The target is a PH domain-containing protein from Cryptosporidium, possibly just one domain of it. The site was a mostly helical surface where glutamates and lysines surround a few hydrophobic side chains, and the binder was a nanobody.

Target sequence: MEVQEWIRNMEAGVLAAIEMARINVLEGGGVDKELGAIEEYEKLYNKIEMLCTDQKEFHEYILGKFQGPGDSSEGFQEKIRLEKITQKLENTKEYLKECIKSEMQNVNYIETLIIMWKHS

Starting nanobody: QVQLVESGGGLVQAGGSLRLSCAASGFTFKNNAMRWYRQAPGKEREWVAAITGKFGITYYADSVKGRFTISRDNAKNTVYLQMNSLKPEDTAVYYCNVRSSSGYGPDYDYWGQGTQVTVSA

Modelled complex:
């Protein structure tokens, strides 16, 4: 329950951040549209970094709860689910970094992230 | 409050060099792209160069590419414009700029007071 709710909130928060970045890239303008897209990817990267920190803290909190007597297979499954989210966040962060360093401006890279976070 | 203060302008002979500085405060400097613009008398303000905040990706107008270099020092909250091989047509007031990157959300667009660059023949 607590872990399941955390994961739902994390997934929703990531998707909301990705969708906002998508909108801003599609509607961005000004002197250099390429600069605007890269700035939005850097903003998204910073948000994902913050969520990685939040995820690490929550995972440590959950680990502390399961060190008492009577550890269960439910606690083990919750740890596995948290590890999957952690890996997904790290993969998202690395993907964004590669897009930025390659100076990729196409919104298709954001669509890849949407697919990743909607399909599991 | 956002503040941008340009410095380093002056009079220089053609072929010379100048380095402009823009000291920034009042926002998270490392997260924001920084831009240089210039305005010659009787002309519209034109974009010169930009640098992104996180990974430092740089962009240049064609008229200055190869001669000007934008850089930043996040520890000093300062962006620089190194101007080499200066020409009389580079004569202008140079402005530092930070602005919001999105079309939705809080709009901001802050400019410094400018610094005069004059290139004599």
């Amino acid at each position: 329950m607590e872990v399941q709710e955390w994961i739902r909130n994390m997934e929703a928060g990531v998707l909301a951040a990705i969708e906002m970045a998508r909108i801003n890239v599609l509607e961005g303008g000004g002197v250099d549209k390429e600069l605007g897209a890269i700035e939005e990817y850097e903003k998204l990267y910073n948000k994902i970094e913050m969520l990685c920190t939040d995820q690490k803290e929550f995972h440590e909190y959950i680990l502390g709860k399961f060190q008492g007597p009577g550890d269960s297979s439910e606690g083990f499954q919750e740890k596995i689910r948290l590890e999957k989210i952690t890996q997904k966040l790290e993969n998202t962060k690395e993907y964004l970094k590669e897009c930025i360093k390659s100076e990729m401006q196409n919104v298709n890279y954001i669509e890849t992230l949407i697919i990743m976070w909607k399909h599991s | 409050q956002v503040q941008l203060v340009e410095s380093g302008g002056g009079l220089v002979q053609a072929g010379g060099s100048l380095r402009l500085s823009c000291a920034a405060s009042g926002f998270t400097f490392k997260n924001n792209a920084m831009r240089w613009y210039r305005q010659a008398p009787g002309k519209e303000r034109e974009w010169v160069a930009a640098i992104t905040g996180k990974f430092g990706i740089t962009y240049y107008a064609d008229s200055v590419k190869g001669r000007f270099t934008i850089s930043r020092d996040n520890a000093k909250n300062t962006v620089y414009l190194q101007m080499n091989s200066l020409k009389p047509e580079d004569t202008a007031v140079y402005y530092c700029n930070v602005r919001s990157s999105s079309g939705y959300g809080p709009d901001y667009d802050y400019w410094g007071q400018g610094t005069q660059v004059t290139v004599s023949a």

All structures were computed rather than measured, so every effect on binding here is a prediction. Residues are numbered sequentially along each chain, without an antibody numbering scheme.

## Round 1: A33M and I57Y

Together, A33M in CDR1 and I57Y in CDR2 were predicted to be helpful. Binder Ala33 had touched only target Glu39; methionine gave up a backbone hydrogen bond there but reached Leu35 and Ile38 as well. Binder Tyr57 lay against target Ile100 and Lys101, whereas isoleucine had met Glu103.

The nanobody shifted, bringing its Trp47 onto target Leu35 and its Tyr59 onto target Ile38 and the Ile100 backbone. Better hydrophobic coverage may explain the gain, though neither mutation was tested alone. Both entered the working design.

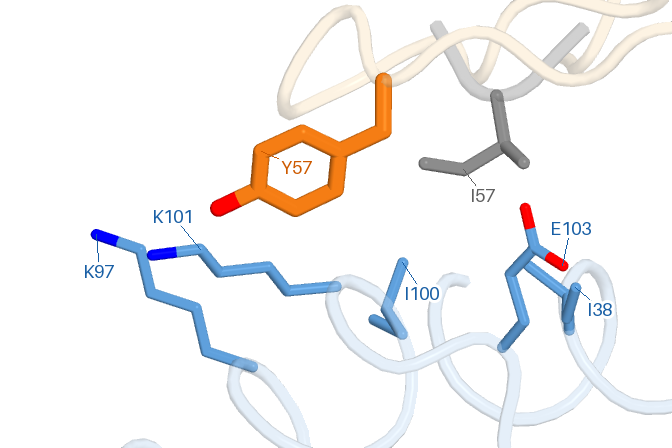
I57Y near target Ile100, Lys101 and Glu103, with the old side chain gray, the new one orange and target residues blue. These views use one predicted model apiece and draw its polar contacts as dashes; some don't hold up in repeat predictions, and the text doesn't count them.

## Round 2: R35S and Y59L

The R35S and Y59L pair was predicted to be very harmful and was dropped. Binder Arg35 had formed a salt bridge with target Glu39 and rested on target Leu35. Binder Tyr59 had touched the target's Leu35, Ile38 and Glu103 while hydrogen-bonding to its Ile100 backbone. Serine lacks the charge and leucine the hydroxyl, but no reliable complex emerged to show what failed.

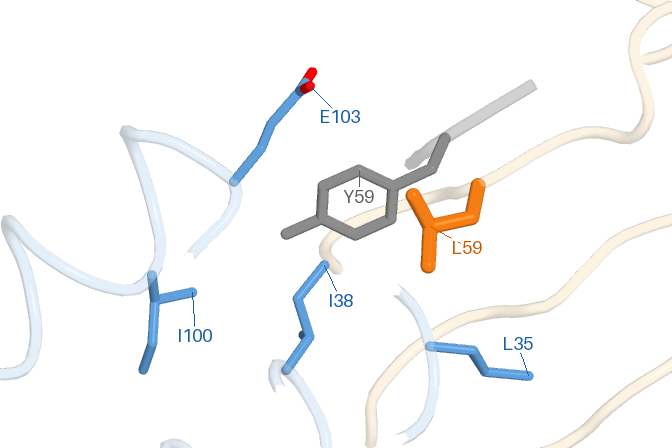
Y59L with target Leu35, Ile38, Ile100 and Glu103.

## Round 3: M33N and Y59K

Combining M33N with Y59K was predicted to be harmless, with no real gain. Binder Asn33 still touched target Leu35 and hydrogen-bonded to Glu39, while binder Lys59 turned to target Glu34 and its backbone. The nanobody shifted, and the new polar contacts perhaps offset lost packing. The working design kept Met33 and Tyr59.

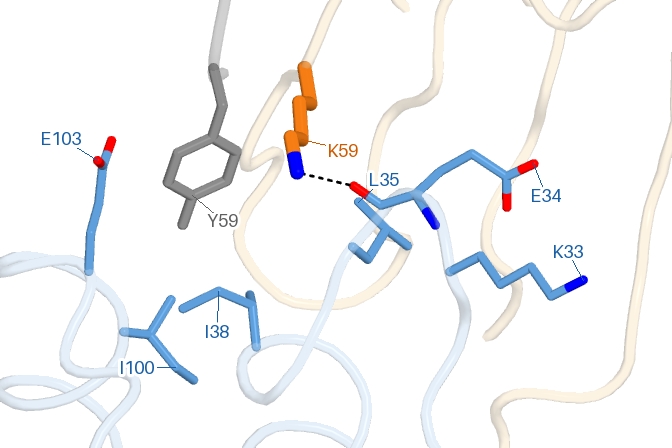
Y59K with target Glu34, Leu35, Ile38 and Ile100.

## Round 4: R35L and Y59F

R35L with Y59F came out as very harmful in the prediction, and neither was kept. The nanobody could not be placed with confidence. Leucine cannot make the salt bridge to target Glu39, nor phenylalanine the hydrogen bond to target Ile100, so hydrophobic bulk alone seemed insufficient at one or both positions.

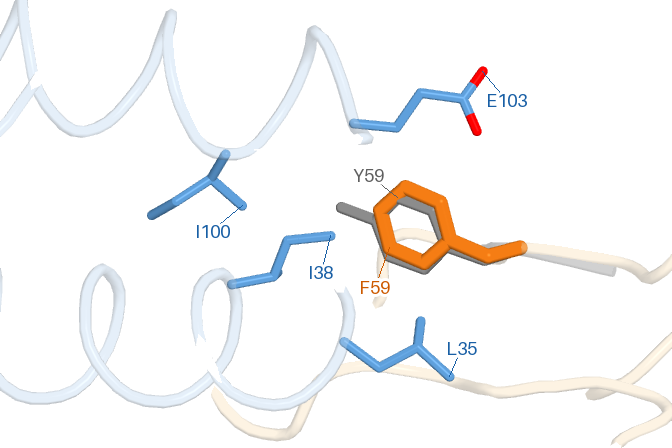
Y59F with target Leu35, Ile38, Ile100 and Glu103.

## Round 5: F55Y

On its own, F55Y was predicted to be very harmful. Binder Phe55 had nestled against target Tyr45, Lys97 and Ile100. Tyrosine added a hydrogen bond to Tyr45 but left Ile100, and binder Thr52 lost its hydrogen bond to target Glu42. Accommodating the hydroxyl may have disturbed CDR2, and phenylalanine stayed.

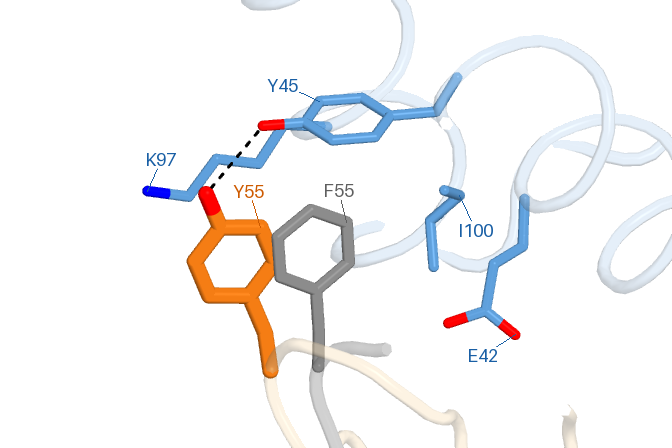
F55Y with target Glu42, Tyr45, Lys97 and Ile100.

## Round 6: K54R

The prediction for K54R was neutral. Arginine reproduced lysine's backbone hydrogen bond to target Glu42, its packing against Glu42 and Tyr45, and its salt bridge to Glu49, as might be expected of another long cation. An extra hydrogen bond to target Asn46 brought no evident benefit, and lysine remained.

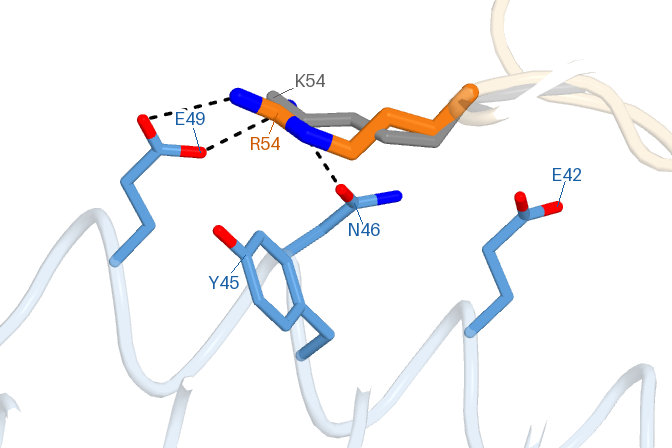
K54R with target Glu42, Tyr45, Asn46 and Glu49.

## Round 7: T52N

T52N was predicted to be harmless but no improvement, so it was not adopted. Asparagine preserved threonine's hydrogen bond to target Glu42, although binder Gly53 and Phe55 lost their backbone bonds to that residue. A new salt bridge between binder Lys65 and target Glu103 may have compensated.

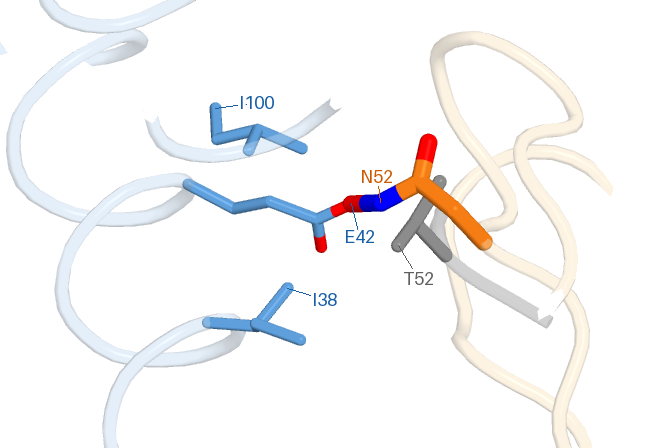
T52N with target Ile38, Glu42 and Ile100.

## Round 8: K54T and D107E

Pairing K54T with the CDR3 mutation D107E was predicted to be helpful. Binder Thr54 gave up the salt bridge to target Glu49, kept the Glu42 and Tyr45 contacts, and hydrogen-bonded to Asn46. Next door, binder Phe55 settled against Glu42.

Binder Glu107 retained aspartate's salt bridge to target Lys43 but came near the like-charged Glu40. These contacts did not clearly explain the gain or assign it to either mutation. Both joined the working design.

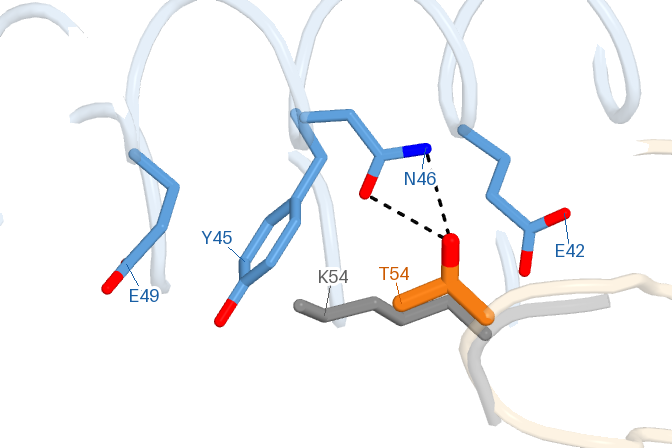
K54T with target Glu42, Tyr45, Asn46 and Glu49.

## Round 9: T54R

T54R was predicted to be harmful, and threonine stayed. Arginine restored the salt bridge to target Glu49 and kept threonine's contacts, while binder Phe55 stopped packing against target Glu42. Since arginine had earlier matched lysine, threonine probably contributed to the previous gain. A compact, neutral side chain seemed to suit this spot better than a long, charged one.

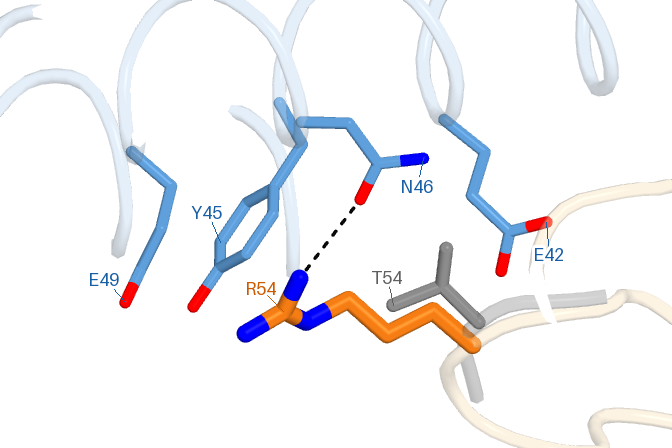
T54R with target Glu42, Tyr45, Asn46 and Glu49.

## Round 10: M33N and G53N

A very harmful effect was predicted for M33N with G53N, and both were discarded. Binder Met33 had covered target Leu35, Ile38 and Glu39, and the binder's Gly53 backbone had bonded to target Glu42; the variant gave no dependable binding geometry. Asn33 had been tolerated in round 3, in different company, so suspicion fell on crowding the CDR2 turn at position 53, without proof.

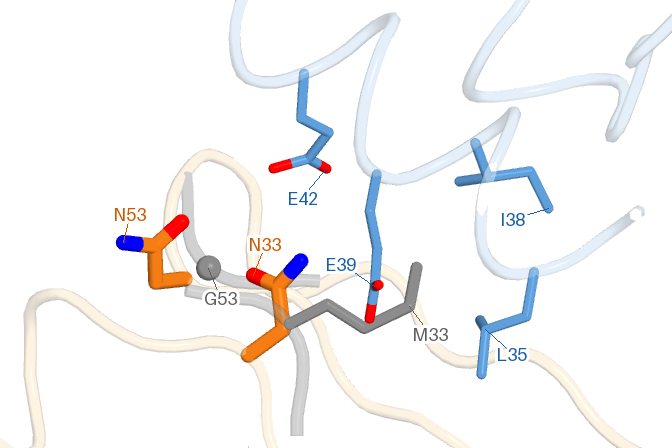
M33N and G53N with target Leu35, Ile38, Glu39 and Glu42.

## Round 11: F55Q and D109N

F55Q plus D109N was predicted to be very harmful, leaving the working design unchanged. Glutamine only grazed target Tyr45 and Lys97 and lost phenylalanine's contacts with Glu42 and Ile100. Binder position 109 had no stable target contact before or after, making the loss of nonpolar packing at 55 the likelier cause.

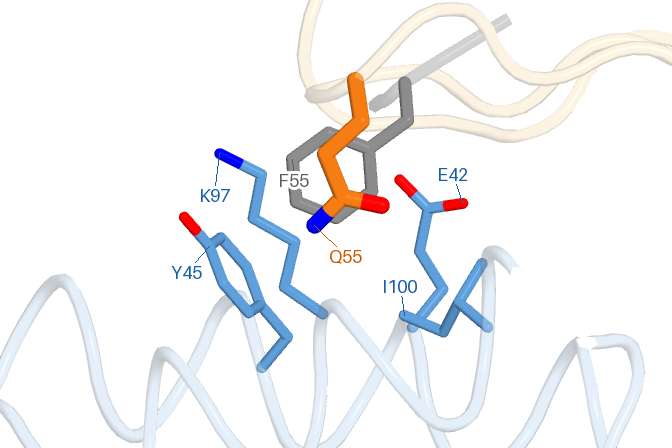
F55Q with target Glu42, Tyr45, Lys97 and Ile100.

## Round 12: T54E and Y57T

Introduced together, T54E and Y57T were predicted to be very harmful and were rejected. Binder Glu54 lost the hydrogen bond to target Asn46, and binder Thr52 and Phe55 lost theirs to target Glu42. Binder Thr57 scarcely reached target Ile100, where tyrosine had covered both Ile100 and Lys101. Charge repulsion and lost packing could each have contributed.

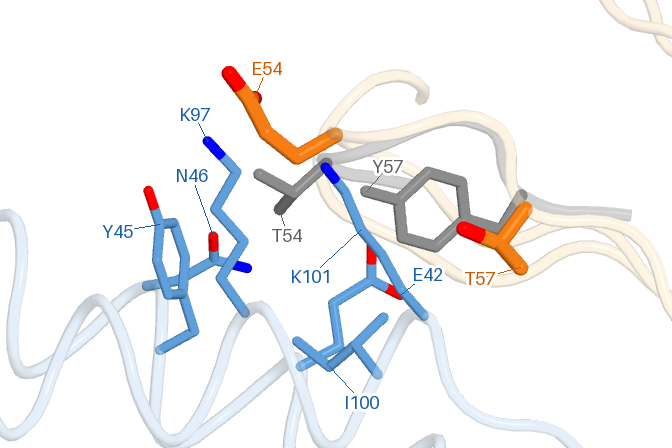
T54E and Y57T with target Glu42, Tyr45, Asn46, Ile100 and Lys101.

## Round 13: T54D and D109E

For T54D with D109E, the predicted effect was very harmful, and neither carried forward. Binder Asp54 kept only its backbone bond to target Glu42, and binder Thr52 again let go of that glutamate. Binder Glu109 made no lasting contact, and new packing elsewhere in CDR3 did not rescue the design. As in round 12, an acid near target Glu42 plausibly unsettled the loop.

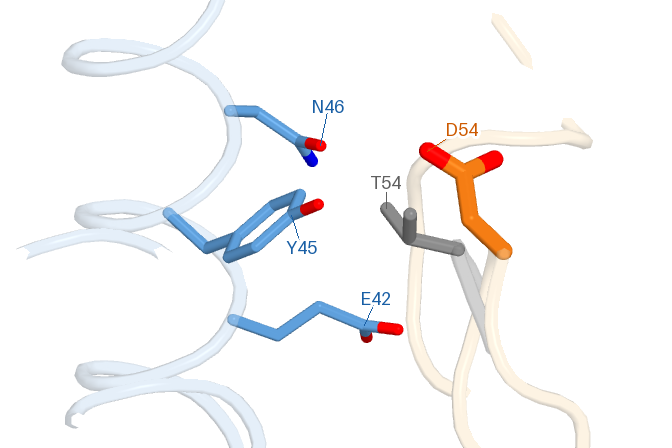
T54D with target Glu42, Tyr45 and Asn46.

## Round 14: F55L

The single mutation F55L was predicted to be helpful and entered the working design. Leucine kept the backbone bond to target Glu42 and the packing against Tyr45 and Lys97, but no longer packed against Glu42 or Ile100. Binder Tyr59 also lost touch with target Leu35. These losses did not explain the improvement; possibly a smaller nonpolar side chain fitted with less strain.

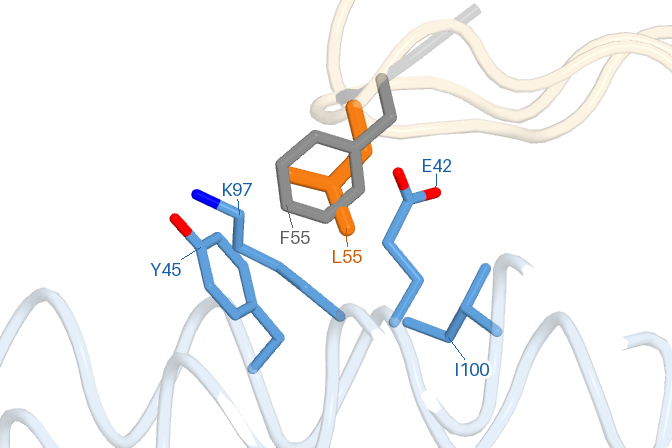
F55L with target Glu42, Tyr45, Lys97 and Ile100.

## Round 15: M33H and T52H

M33H alongside T52H was predicted to be very harmful, and both were set aside. Binder Met33 had lain across target Leu35, Ile38 and Glu39, while binder Thr52 had touched and hydrogen-bonded to target Glu42. Rigid imidazole rings may have been hard to accommodate, but there was no trustworthy model of the complex to check.

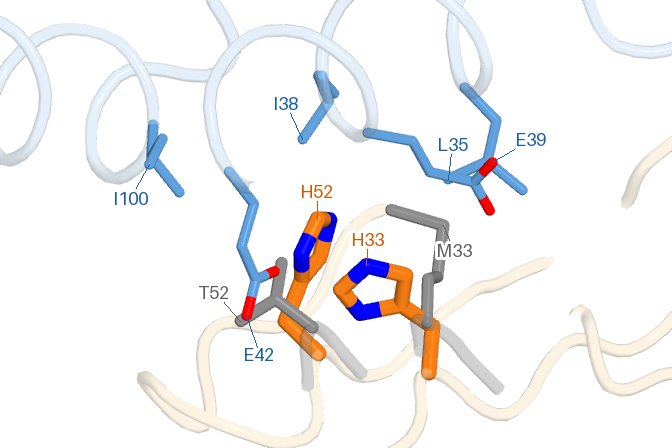
M33H and T52H with target Leu35, Ile38, Glu39 and Glu42.

## The resulting design

The best design came from round 14 and carried A33M, K54T, F55L, I57Y and D107E. It was predicted to bind far better than the starting nanobody, with a confidently modeled interface.

Final nanobody: QVQLVESGGGLVQAGGSLRLSCAASGFTFKNNMMRWYRQAPGKEREWVAAITGTLGYTYYADSVKGRFTISRDNAKNTVYLQMNSLKPEDTAVYYCNVRSSSGYGPEYDYWGQGTQVTVSA

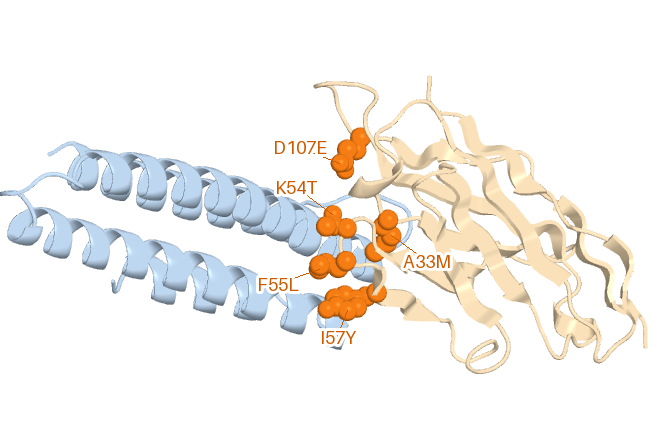
The final complex, with the target pale blue, the binder pale orange and side chains that differ from the start as orange spheres.

The predictions favored a CDR2 that hydrogen-bonds to target Glu42 through binder Thr52 and the backbone of residues 53 to 55. In that loop they favored small, neutral threonine at 54 and a nonpolar side chain at 55, with leucine ahead of phenylalanine. Asparagine was tolerated at 52.

Around the loop, the preferred binder placed Met33 over target Leu35 and Ile38, and its Tyr57 and Tyr59 around target Ile100. Binder Arg35 paired with target Glu39, and an acid at binder 107 with target Lys43. These positions changed only in pairs, so their individual importance is less certain.

The predictions argued against polar replacements at binder 55 and, on evidence from paired mutations, against acids at 54, replacing Gly53, shrinking Tyr57, histidines at 33 and 52, or removing Arg35 and Tyr59 together.